# Designing a nanobody against a Bacillales chagasin-domain protein

This site on a Bacillales proteinase inhibitor I42 chagasin domain-containing protein poses a mixed chemical problem. Prolines, methionines and tryptophans lie among charged side chains and backbone groups, so a binder must cover nonpolar surface without leaving buried polar atoms unpaired.

Target sequence: MQQVGLESNGQMLTLQVQKQLEILLPSNPTTGYMWVEIHKGDMKFFRLDSSDIITDGSIEQYGKGGHQRWLITSISPGQSDILFRYQQPWDDTTIDQTFQLTVVVSV

Starting nanobody: QVQLQESGGGLVQAGGSLRLSCAASGSLSNLIFMGWYRQAPGKEREFVATIYSGGSTAYADSVKGRFTISRDNAKNTVYLQMNSLKPEDTAVYYCAVFKRETLWGGEEYMYWGQGTQVTVSS

All structures and binding effects here are model predictions, and experiments might show otherwise. Numbering is sequential along each chain. Residues belong to the binder unless marked as the target's, and the baseline is the best design so far.

## CDR1, CDR2 and the target's P89–W90 loop

Design 1 makes F33->W in CDR1 and S56->T in CDR2. F33 rests on target M34 and P89, while S56 grazes target I53. Against the baseline, the pair likely loses on binding. No reliable pose emerges, so crowding by the larger side chains is only a guess.

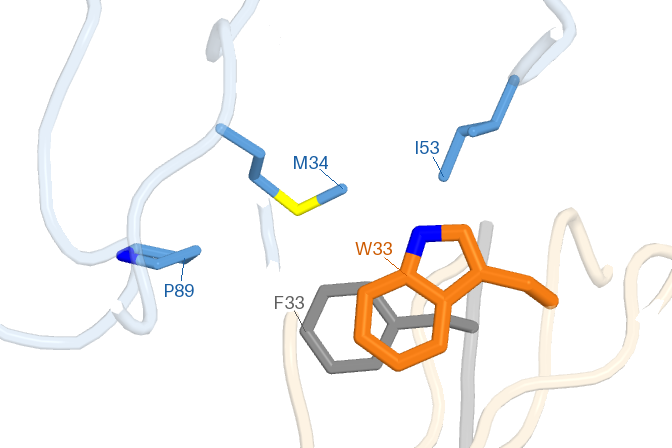
F33->W near target M34, I53 and P89, with the old side chain gray, the new one orange and target residues blue. In every panel, a dashed line is a polar contact in that particular model; the discussion ignores those that don't recur across predictions.

Design 2 combines S56->Y, beside target I53, with A58->M, where the CDR2 alanine meets target P29. After these substitutions, the predicted affinity is lower. The binder cannot be placed with confidence; perhaps this face of CDR2 lies too close to the target for long side chains.

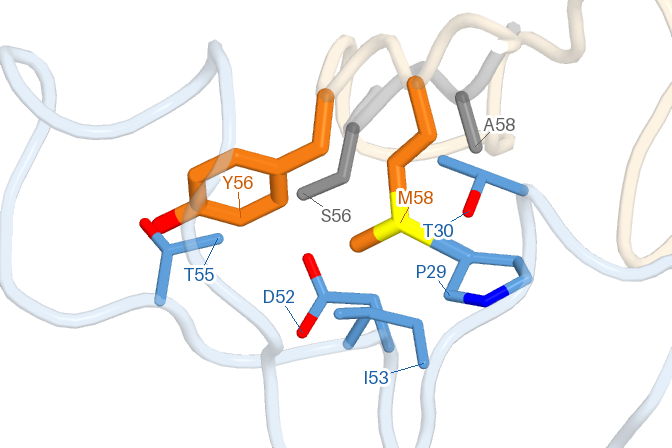
S56->Y and A58->M near target P29, I53 and T55.

Design 3 makes T57->I in CDR2 and M110->F in CDR3. T57 has no lasting contact, while M110 lies against target P89 and W90. My read is a probable gain in affinity, and this becomes the baseline. F110 keeps the same partners and I57 just brushes target T55. A flat ring may suit proline and tryptophan better than flexible methionine does, though either substitution could contribute.

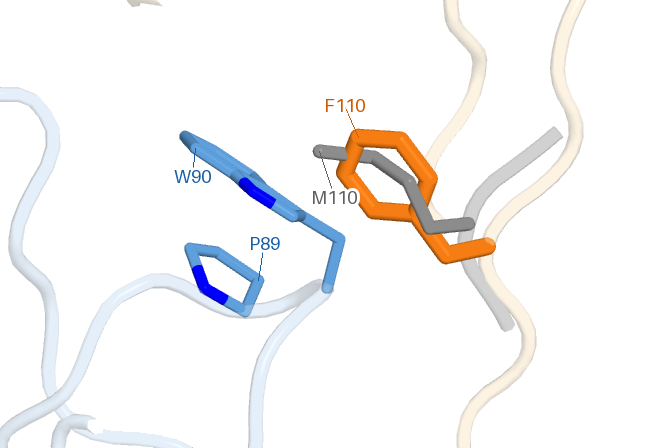
M110->F beside target P89 and W90.

## The CDR3 salt bridge and the CDR2 edge

Design 4 pairs F33->Y with R100->K. F33 touches target M34. R100, in CDR3, forms a salt bridge with target E37 and a hydrogen bond to target S51, near the like charge of target K40. After these substitutions, the binder is predicted to bind far more loosely. Its pose is uncertain. Lysine keeps the charge but may not span both partners as arginine does, and the tyrosine hydroxyl may also carry a cost.

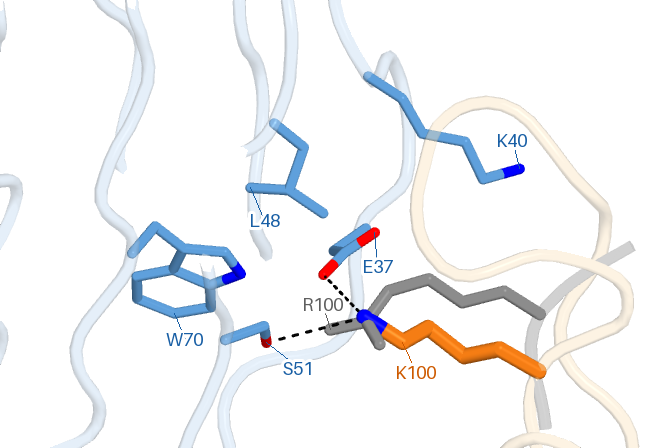
R100->K near target E37, K40 and S51.

Design 5 makes G54->Y, S56->N, I57->F and F110->A. In CDR2, G54 and I57 skim target D52 and T55 respectively, while S56 now lies against target I53 and hydrogen-bonds to its backbone. F110 covers target P89 and W90. Against the baseline, this set is expected to lose heavily on binding. No dependable complex forms, plausibly because alanine strips away packing while CDR2 becomes crowded.

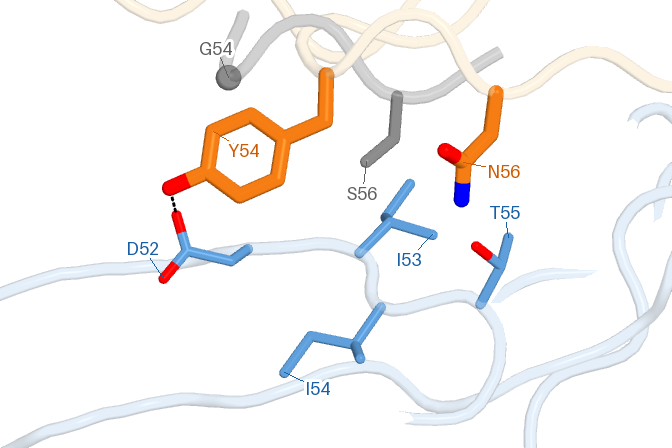
S56->N and G54->Y along target D52 to T55.

Design 6 makes Y52->G and A58->S, at CDR2 residues resting on target I53 and P29 respectively. After this pair, the computed affinity is much lower. The pose is unresolved, but removing a ring and placing a hydroxyl beside proline could both erode nonpolar contact.

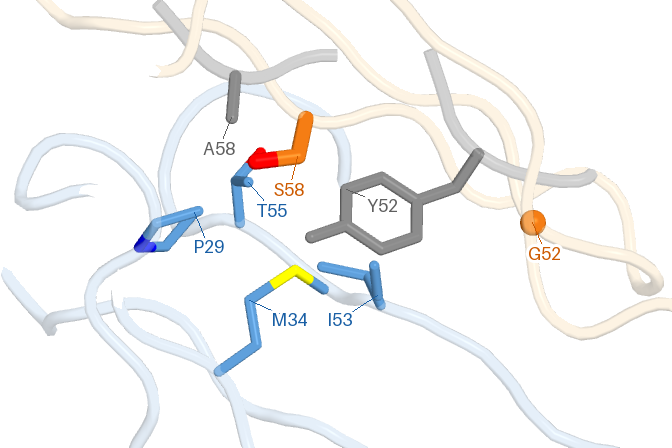
A58->S and Y52->G near target P29, M34 and I53.

Design 7 combines F98->P and R100->I in CDR3. F98 covers target M34, V36 and P89, and R100 links target E37 and S51. My read is probably a large loss in affinity. The model finds no convincing placement. Proline may distort the base of the loop, and isoleucine can make neither of arginine's polar interactions.

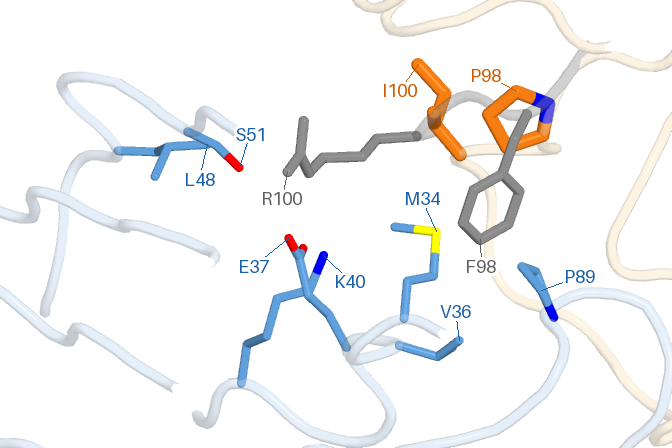
R100->I and F98->P laid onto the earlier pose, near target M34, E37, S51 and P89.

Design 8 makes R100->N at the salt bridge to target E37, and F110->Y over target P89 and W90. After both, the binder is expected to bind much more loosely. No trustworthy pose shows why. Short, neutral asparagine cannot replace the salt bridge, though the new hydroxyl may matter too.

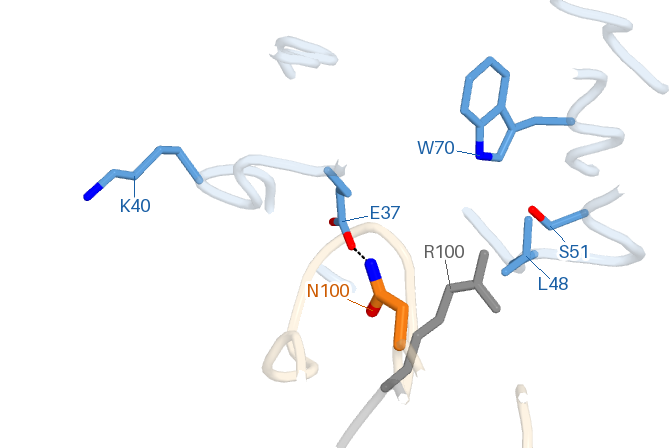
R100->N near target E37, L48 and S51.

## The aromatic contacts and the CDR3 tip

Design 9 makes Y52->T, Y59->W, F98->Y and G106->H. In CDR2, Y52 meets target I53 and Y59 grazes target T30. In CDR3, F98 covers target M34, V36 and P89, and the G106 backbone hydrogen-bonds to target K40. Against the baseline, the set is predicted to lose by a wide margin. With no settled pose the causes stay tangled, but losing the Y52 ring or glycine's flexibility could contribute.

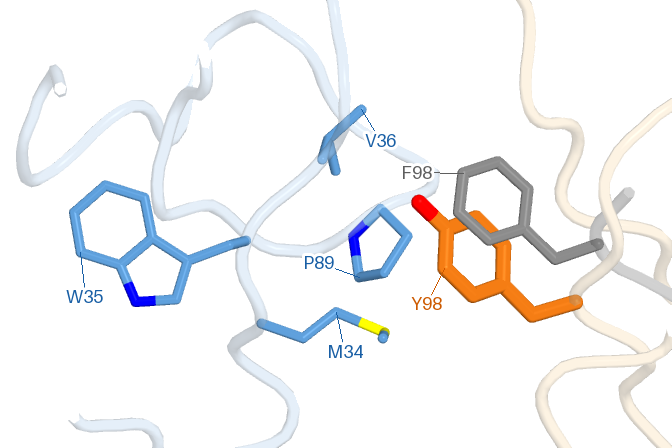
F98->Y beside target M34, V36 and P89.

Design 10 pairs Y52->F, on target I53, with E108->W in CDR3. E108 lies against target E37 and hydrogen-bonds to its backbone despite their like charges. After these substitutions, the modelled affinity is lower. The pose shifts: W108 moves onto target M34, V36 and P89, and F52 adds target P29. F98 loses target V36, while S56 trades target I53 for a hydrogen bond to target T55. Tryptophan seems to give up a polar anchor to compete for surface already covered.

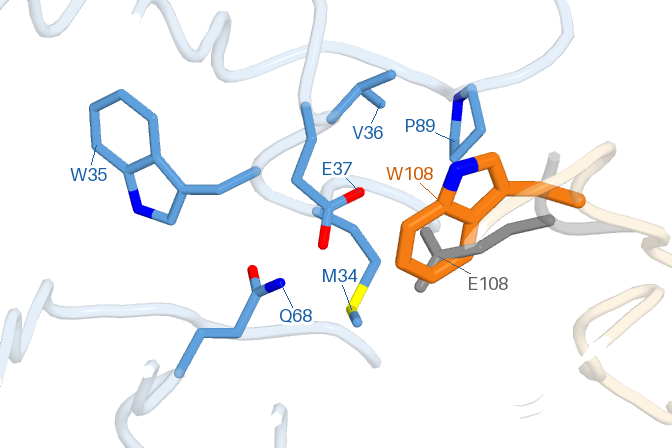
E108->W near target M34, V36, E37 and P89, with the old binder laid onto the new pose.

Design 11 makes W104->S and G106->N at the CDR3 tip. W104 nestles among target K40, L48, W70, I72 and I82, and both old residues hydrogen-bond to target K40. My read is a probable loss in affinity. S104 only brushes target M43. N106 meets target H39, and both N106 and G105 hydrogen-bond to target K40, which apparently cannot repay emptying a hydrophobic pocket.

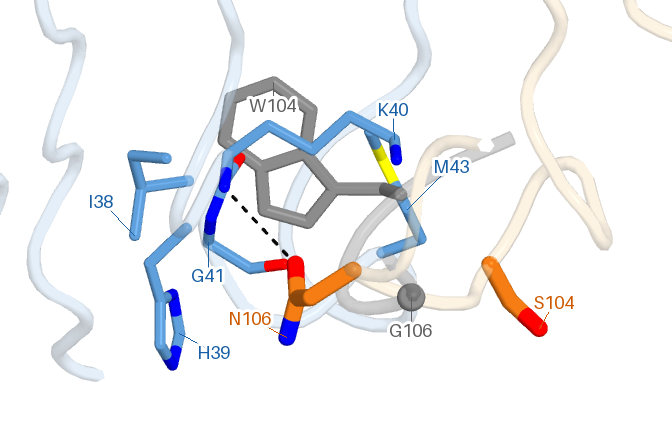
W104->S and G106->N near target H39, K40 and M43, with the old binder laid onto the new pose.

Design 12 combines F98->Y, over target M34, V36 and P89, with E108->Q, beside target E37. After this pair, the binder is predicted to bind tighter and becomes the baseline. Q108 keeps the backbone hydrogen bond and adds one to the side chain of target E37. W104 gains target H39 and G105 makes a backbone hydrogen bond with target G41, while Y98 loses target V36 and S56 no longer packs against target I53. Turning repulsion into a hydrogen bond is an appealing explanation, although neither substitution is tested alone.

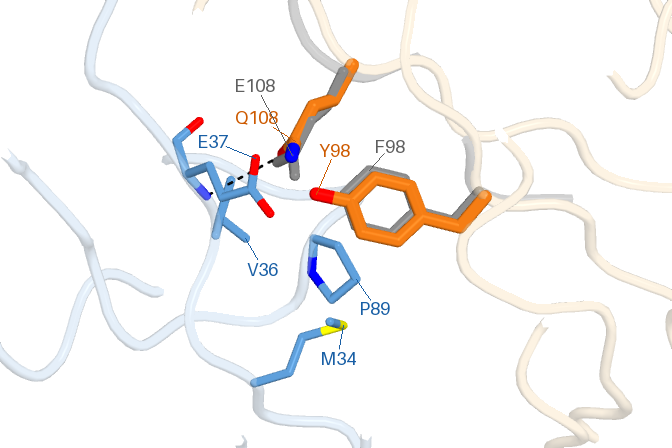
F98->Y and E108->Q near target M34, V36, E37 and P89.

## Around target M34 and the rim

Design 13 makes F33->N and Y52->F. F33 touches target M34, and Y52 now lies along target D52 and I53. Against the baseline, the pair is expected to lose heavily on binding. N33 makes no lasting contact, F52 keeps its partners, and S56 gains contact with both. R100 loses its hydrogen bond to target S51, as does G105 with target G41, so the cost may arise indirectly in CDR3.

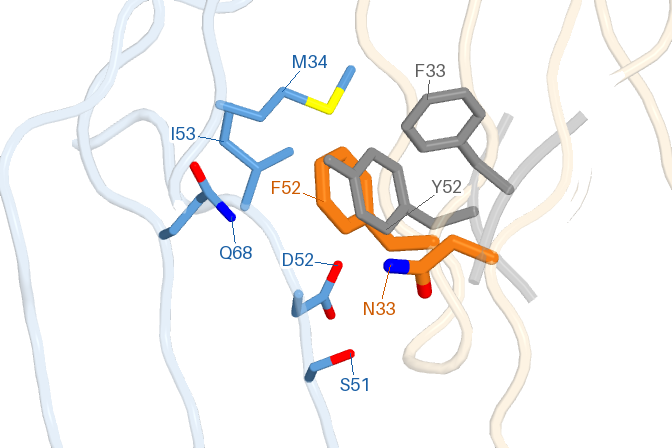
Y52->F and F33->N near target M34, D52 and I53.

Design 14 makes F33->N, Y59->F, E107->P and Y109->K. F33 rests on target M34 and Y59 skims target T30. In CDR3, E107 grazes target K40 and Y109 has no steady partner. After these substitutions, the predicted affinity is higher, and all are carried forward. N33 and F59 touch their old partners only lightly, while P107 and K109 hold no contact. Y52 gains target M34, framework F47 trades target P29 for T31, and framework E44 nears the like-charged target D91. D61 loses target T30, and W104 loses target M43. These contacts do not explain the gain, though proline might stiffen CDR3 usefully.

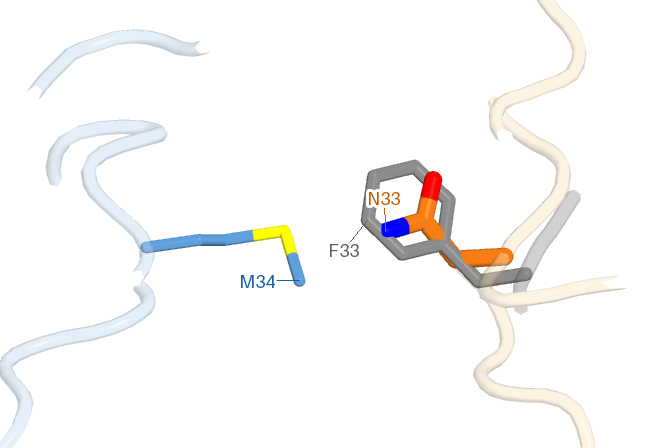
F33->N beside target M34.

Design 15 pairs Y98->L, on target M34 and P89, with G105->T, at the backbone hydrogen bond to target G41. My read is that affinity probably falls. L98 keeps both partners, but T105 exchanges that bond for contact with target M43. W104 also reaches target M43 and Q108 reaches target V36, while Y52 leaves target M34. The turn may need glycine's flexibility, or leucine may cover less than a ring.

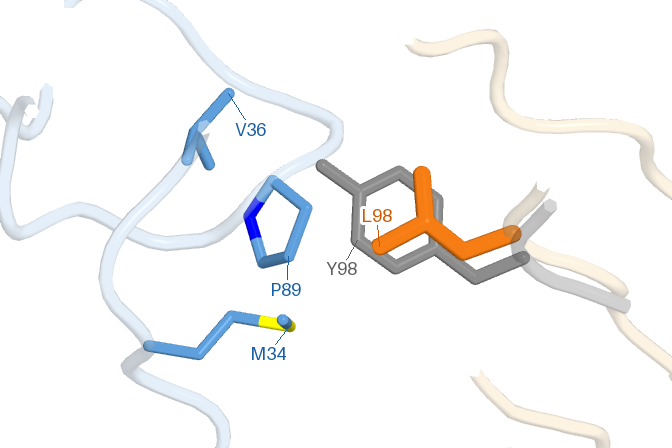
Y98->L near target M34, V36 and P89.

Design 16 makes N33->S, S53->R, G55->S and R100->K. N33 and the CDR2 residues S53 and G55 lightly touch target M34, S51 and D52 respectively. R100 engages target E37, L48 and S51. After this set, the binder is predicted to bind far more loosely. Neither new serine holds a contact, although R53 hydrogen-bonds to the backbone of target S51. K100 keeps only the salt bridge, and W104 loses target E37. Charge alone may be insufficient at position 100.

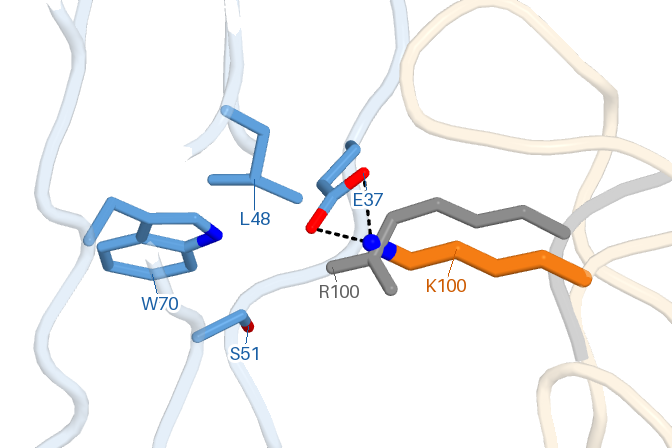
R100->K near target E37, L48, S51 and W70.

## The whole interface

Design 14 is the best overall, with predicted binding far better than the starting nanobody's. It carries F33->N, T57->I, Y59->F, F98->Y, E107->P, E108->Q, Y109->K and M110->F.

Final sequence: QVQLQESGGGLVQAGGSLRLSCAASGSLSNLINMGWYRQAPGKEREFVATIYSGGSIAFADSVKGRFTISRDNAKNTVYLQMNSLKPEDTAVYYCAVYKRETLWGGPQKFYWGQGTQVTVSS

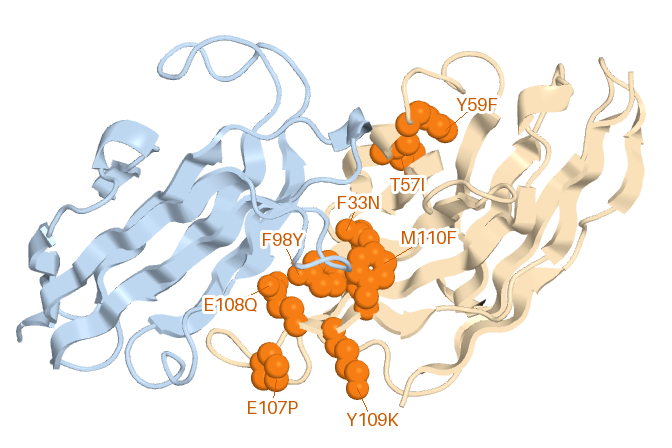
The final complex, with the target pale blue, the binder pale orange and side chains that differ from the start as orange spheres.

Because substitutions always come in groups, preferences at single positions remain inferences. The predictions favor a CDR3 with tryptophan at 104, filling the pocket around target L48, W70, I72 and I82, and arginine at 100, spanning target E37, L48 and S51. They favor a neutral amide at 108 beside target E37, and aromatic rings at 98 and 110 across target M34, P89 and W90. CDR2 fares best with tyrosine at 52 and small residues at 56 and 58, facing target I53 and P29. Framework Y37 and W112 on target W90, and F47 on target T30 to G32, complete the interface but are never varied.

Position 33 can give up its ring in some combinations, so it needs judging in context. The predictions argue against replacing R100 or Y52 even conservatively, shrinking W104, enlarging S56 or A58, placing tryptophan at 108, or adding side chains to G105 and G106.